Mutating a minibinder against an Eagleeyevirus metalloprotease

The target was a metalloprotease from Eagleeyevirus.

Target sequence: MGRRADETPGWAAYAEEHEITSTSKIPDGREIGTLSFYVPSRNEVYISVHHPGGSVNVYTHELGHAIDFQWQGGGKTISNDPEWVKLHEENILNNESIYYYYRTGSNGTALSGRKELFAEGFAIYNQYGYNRLVSFVGSKAVADKIIEIWTKYGVIK

Starting binder: SVSEEDVDLLFDALKLLGKKFKFRKLSDEELREVARRNVSFLIRNGYNISEFVKKFKEYFGLN

All structures and outcomes here came from computed predictions, and none was measured.

1. Variant L17Q/L31N showed a large loss in predicted affinity against the starting design, which remained the reference (the best design so far). In binder helix 1, Gln17 still lay against target Glu62, as leucine had. In helix 2, Asn31 hardly reached target Tyr59, where Leu31 had packed. A shorter, polar side chain probably covered that ring poorly, although either mutation could have contributed.

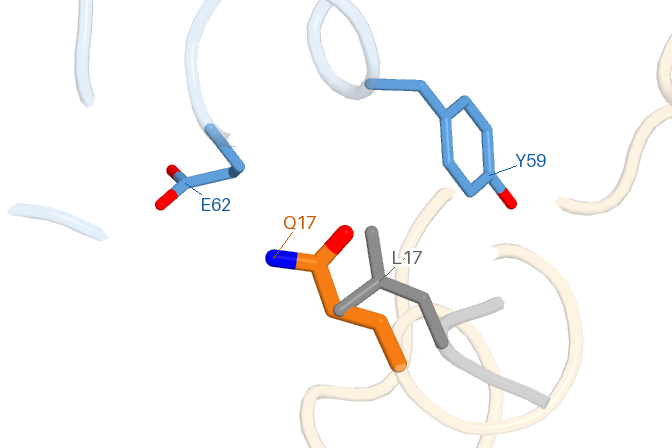
L17Q near target Tyr59 and Glu62, with the old side chain gray, the new one orange and target residues blue. Only one of the repeated predictions is pictured each time, with dashes for its possible hydrogen bonds; the discussion ignores those that don't recur across predictions.

2. Variant L31M/G46S led to a loss in predicted affinity and was dropped. Binder Met31 kept the contact with target Tyr59, while Ser46, in a loop, gave up glycine's marginal contact with target Lys157. The pose also shifted. Glycine allows backbone angles that serine disfavors, so the loop may have suffered, but the contacts alone explained little.

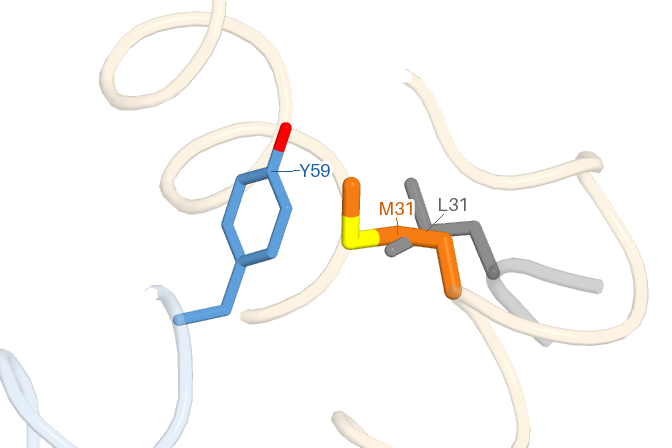
L31M beside target Tyr59.

3. For the binder in complex with the target, L10E/F23Y/R24H/R37Y was predicted to be strongly affinity-reducing. Binder Phe23 had nestled among target Tyr38, Val45, Val58, Tyr59 and Glu62, and binder Arg24 had rested on target Thr8 and Val45. Binder Leu10 and Arg37 had only grazed the surface. The variant could not be placed reliably, so the cause stayed open, though a charge at position 10 may have been unwelcome near the target's hydrophobic Leu63.

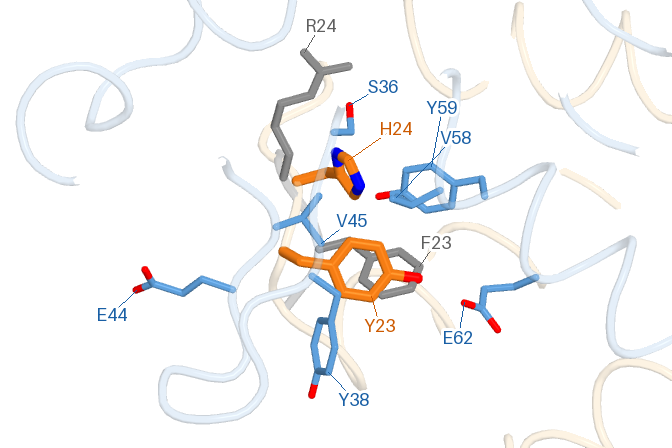
F23Y and R24H overlaid on the earlier pose, with target Tyr38, Val45, Val58, Tyr59 and Glu62.

4. Of the reference and variant L17Q/K22A/N45S/F60L, the better predicted binder was the reference, by far. Binder Leu17 and Phe60 had packed against target Glu62, and binder Lys22 had brushed target Asn43. Binder Asn45 had touched target Ile156 and hydrogen-bonded to the backbone of neighboring Lys157. Serine may have been too short for that bond, but the variant gave no dependable pose in which to check.

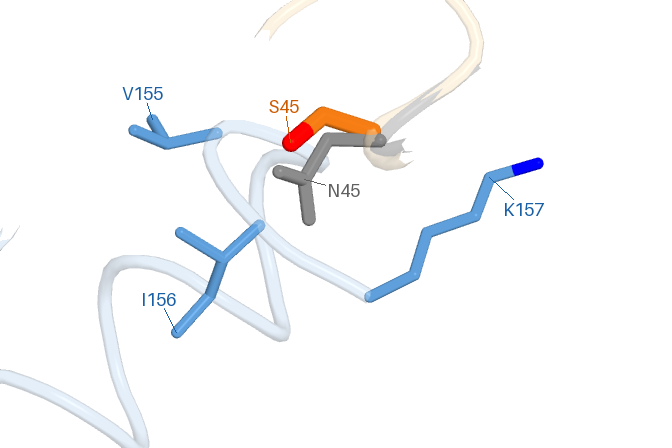
N45S overlaid on the earlier pose, with target Val155, Ile156 and Lys157.

5. The modelled grip of variant F41L/E51T was much looser than the reference's. Binder Phe41, in helix 2, had spanned target Phe122, Tyr125, Asn126 and Ile156, whereas leucine reached only Phe122. The binder moved and made some new contacts, but its Asn38 lost a hydrogen bond to target Thr60 and its Tyr47 let go of target Val155. Position 51 had no lasting contact before or after, so losing the broad aromatic face was the likelier cause.

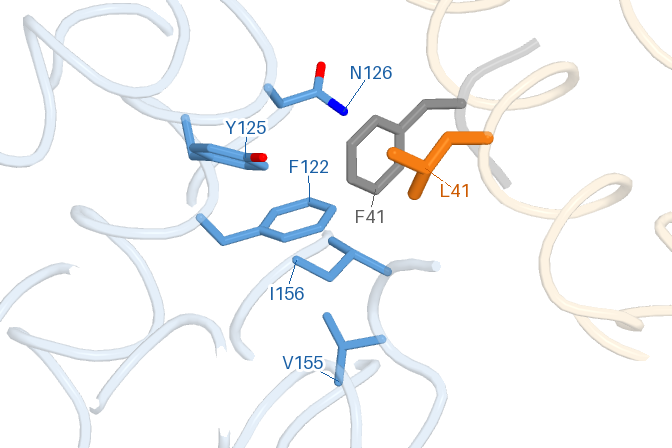
F41L with target Phe122, Tyr125, Asn126 and Ile156.

6. Variant N38D/F60Y showed a gain in predicted affinity and became the reference. Binder Asp38 kept asparagine's hydrogen bonds to target Thr60 and Asn126 and its contact with Leu63, and added packing against Thr60. In binder helix 3, Tyr60 still lay on target Glu62 but now also hydrogen-bonded to its side chain and backbone. Tyrosine's hydroxyl can donate to a carboxylate, which plausibly helped, though neither mutation was tested alone.

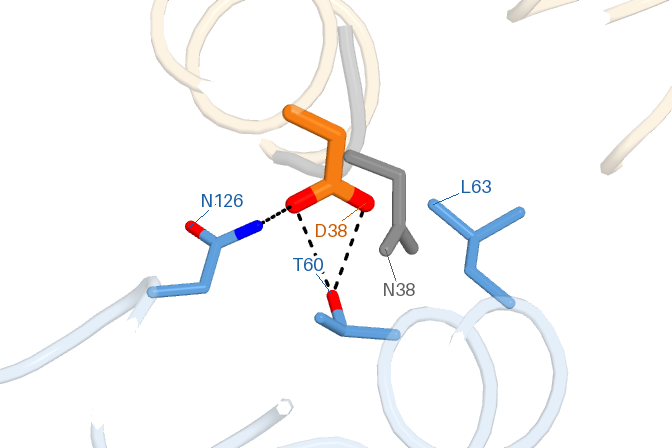
N38D with target Thr60, Leu63 and Asn126.

7. Variant V34M/N45D brought a large drop in predicted affinity. Binder Val34 had sat against target Asn57, and binder Asn45 had bonded to the backbone of target Lys157. No trustworthy pose emerged. Aspartate lacks asparagine's side-chain hydrogen-bond donor and methionine needs more room than valine, so either could have disrupted the fit.

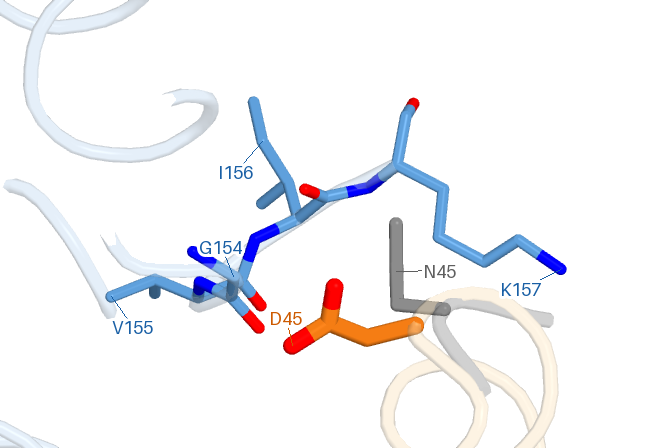
N45D overlaid on the earlier pose, with target Gly154, Val155, Ile156 and Lys157.

8. In the modelled complex, L31N/V34P was a strongly affinity-reducing change. Binder Asn31 lost leucine's hold on target Tyr59, and binder Pro34 only skimmed target Asn57, where valine had packed. Proline also lacks the backbone hydrogen that a helix relies on, and may have distorted helix 2. L31N had again appeared in a poor variant, though again with another mutation.

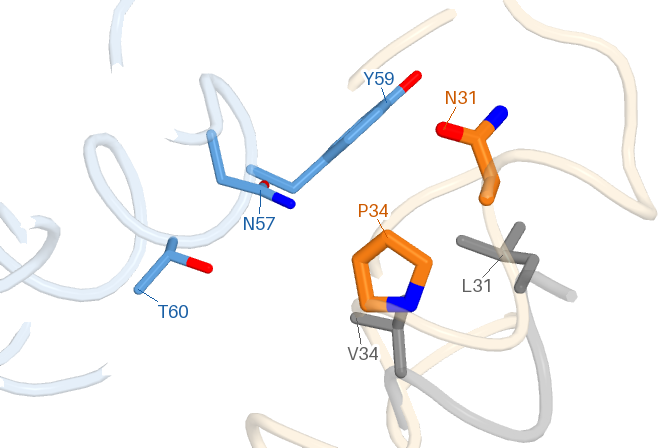
V34P and L31N with target Asn57, Tyr59 and Thr60.

9. Between the reference and variant L10S/F56N, the prediction heavily favored the reference. Binder Leu10 had by now been touching target Leu63, and binder Phe56 had covered target Leu63 and Ala66. The variant's position on the target was uncertain. Small polar replacements probably left this hydrophobic patch uncovered and may also have weakened the binder's own core.

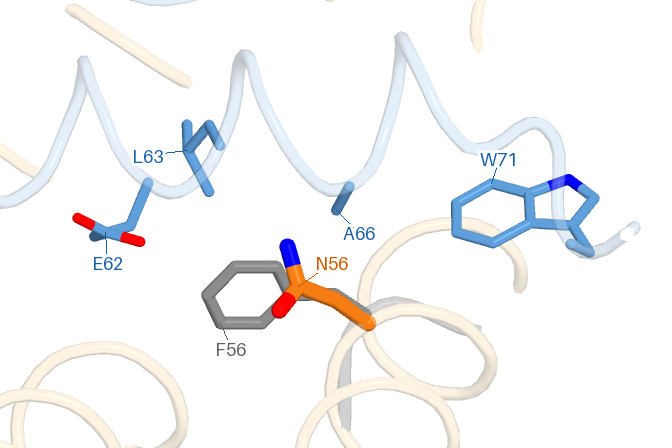
F56N overlaid on the earlier pose, with target Glu62, Leu63, Ala66 and Trp71.

10. The predicted grip of variant L10I/R37Q/K55M/Y59F was about as tight as before, so the reference stood. Binder Phe59 kept tyrosine's contacts with target His65, Ala66 and Phe69, suggesting that the ring mattered more than the hydroxyl. In a shifted pose, binder Ile10 left target Leu63, and binder Gln37 bonded to the backbone of target Gln127 instead of its side chain. Binder Met55 traded target Trp71 for Ala66 and Gln70. Small gains and losses may have cancelled.

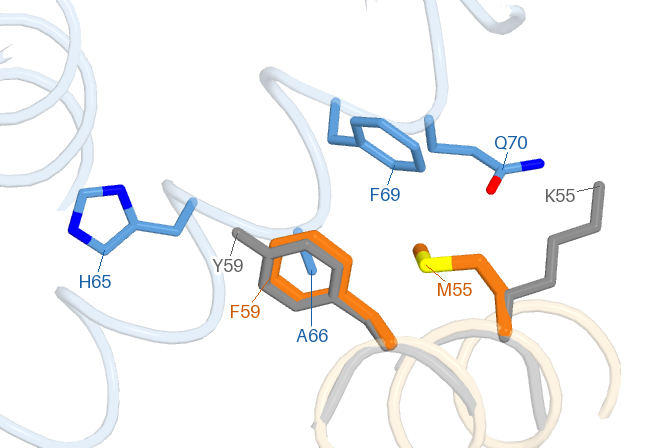
Y59F and K55M with target His65, Ala66, Phe69 and Gln70, the old binder overlaid on the new pose.

11. Variant Y47W/E58R gained predicted affinity for the target, and both mutations were carried forward. Binder Trp47, in the loop after helix 2, kept tyrosine's packing against target Ile67 and Val155 and the hydrogen bond to the Val155 backbone. It also reached target Trp71. The larger ring system was the likelier source of the gain, since neither glutamate nor arginine at position 58 made a consistent contact here.

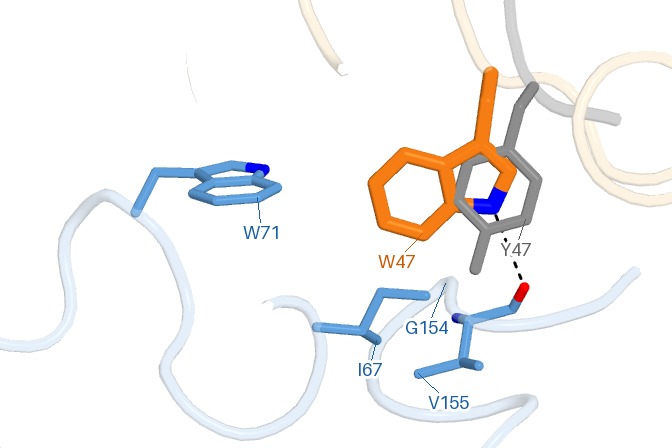
Y47W with target Ile67, Trp71, Gly154 and Val155.

12. Variant D38N/W47Y/N48S/Y60F led to a large loss in predicted affinity. Binder Phe60 lost the hydrogen bonds to target Glu62, binder Asn38 stopped packing against target Thr60, and binder Tyr47 no longer reached target Ile67. Position 48 stayed out of contact. The pose moved as well, separating binder Phe41 from target Ile156. Undoing three accepted mutations together supported their joint value without showing which mattered most.

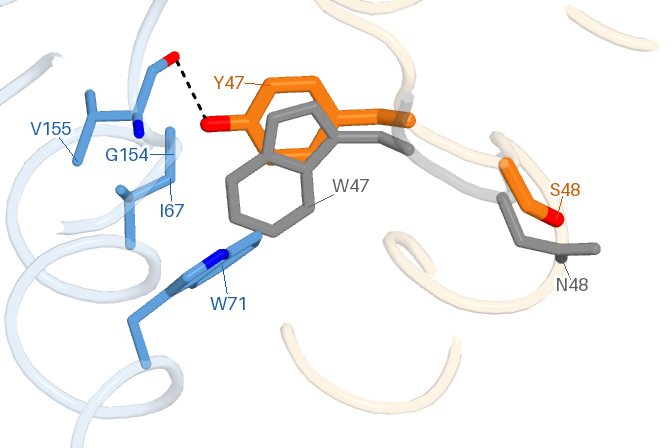
W47Y and N48S with target Ile67, Trp71, Gly154 and Val155.

13. For the bound complex, F23Y/F52A was computed to be roughly affinity-neutral and was not kept. Binder Tyr23 retained the packing against target Val58, Tyr59 and Glu62 and added a hydrogen bond to Glu62. Binder Ala52 lost phenylalanine's contacts with target Leu63, Ile67 and Trp71. As the binder resettled, its Lys55 found target Ile67 and the Phe69 backbone, and its Arg58 met target Trp71. These additions may have offset the missing ring.

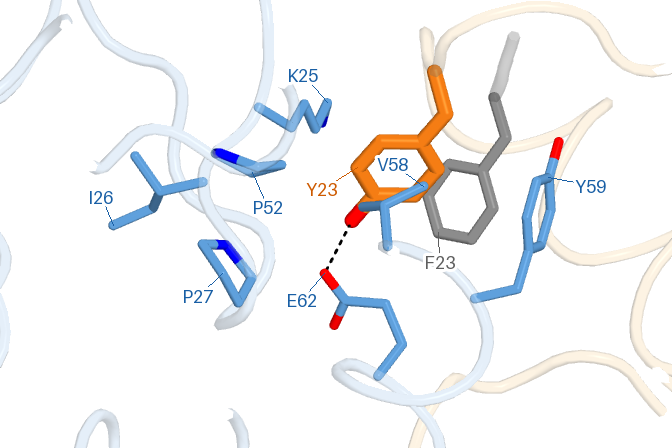
F23Y with nearby target residues, including Val58, Tyr59 and Glu62.

14. Of the reference and variant L14F/F23M/E29R/F52M, the better predicted binder was the variant, which became the new reference. Binder Phe14 bridged target Tyr59 and Leu63, where leucine had touched only Tyr59. Binder Met23 kept target Val58 and Tyr59 but lost Glu62, while binder Met52 kept target Leu63 and Ile67 but lost Trp71. Position 29 stayed off the interface. The pose shifted, bringing binder Phe21 onto target Tyr38, binder Arg58 onto target Trp71, and binder Lys55 into a hydrogen bond with the backbone of target Phe69. Flexible methionines may have let the larger Phe14 settle in, but no single mutation could be credited.

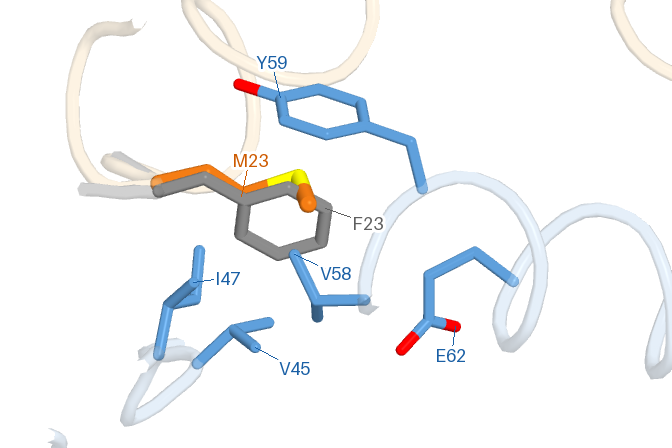
F23M with target Val45, Ile47, Val58, Tyr59 and Glu62, the old binder overlaid on the new pose.

15. The computed grip of variant F14V/L17I was looser than the reference's. Binder Val14 lost target Leu63 and scarcely met target Tyr59, while binder Ile17 came away from target Glu62. Binder Phe21 also left target Tyr38. Both replacements branch close to the backbone and are less at home in a helix, so helix 1 probably fitted the surface less well.

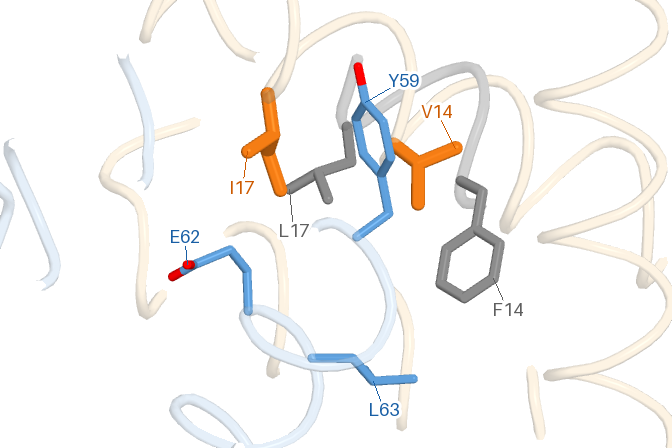
F14V and L17I with target Tyr59, Glu62 and Leu63.

16. Variant F14D/D38M showed a large loss in predicted affinity. Binder Phe14 had covered target Tyr59 and Leu63, and binder Asp38 had hydrogen-bonded to target Thr60 and Asn126. With no reliable pose to inspect, the likely explanation was mismatched chemistry at both sites: a charge facing a hydrophobic patch, and a nonpolar side chain facing hydrogen-bonding partners.

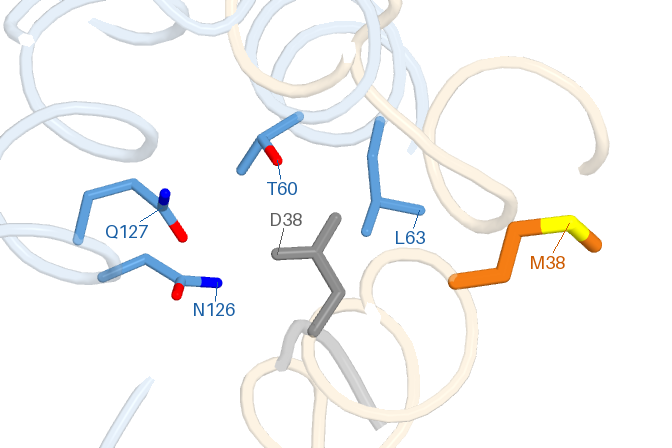
D38M overlaid on the earlier pose, with target Thr60, Leu63, Asn126 and Gln127.

The best design overall was variant 14, which carried L14F, F23M, E29R, N38D, Y47W, F52M, E58R and F60Y. It was predicted to bind far better than the start, and its interface was modelled with confidence.

Final binder: SVSEEDVDLLFDAFKLLGKKFKMRKLSDRELREVARRDVSFLIRNGWNISEMVKKFKRYYGLN

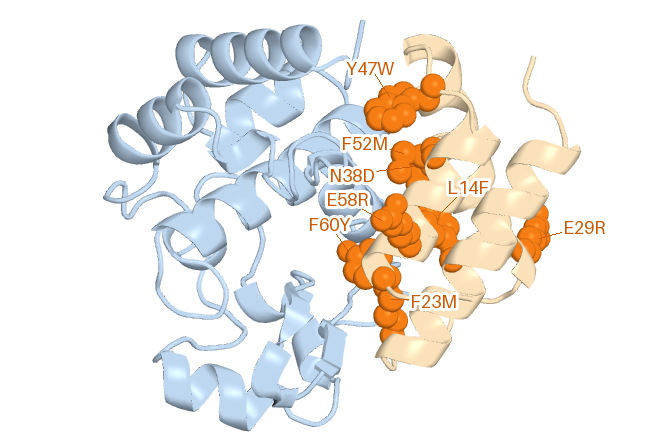
The final complex, with the target pale blue, the binder pale orange and side chains that differ from the start as orange spheres.

Taken together, the predictions favored hydrophobic cover along the target helix bearing Tyr59, Leu63, Ala66 and Ile67, supplied by binder Phe14, Met23, Leu31, Met52 and Phe56. They also favored large aromatics nearby, with binder Phe41 against target Phe122, Tyr125 and Ile156, and binder Trp47 against target Ile67 and Val155. The preferred hydrogen-bonding residues were binder Asp38 for target Thr60 and Asn126, binder Tyr60 for target Glu62, and binder Asn45 for the backbone of target Lys157.

Some binder positions looked more forgiving, at least with the right accompanying mutations: 23 took methionine or tyrosine, 52 took methionine or even alanine, and 59 took phenylalanine. The predictions disfavored variants with small or polar residues at binder positions 10, 14, 31 or 56, replacement of Leu17 or Asn45, leucine at 41, methionine at 38, or proline or methionine at 34. Because every variant combined mutations, these preferences are inferences about individual positions.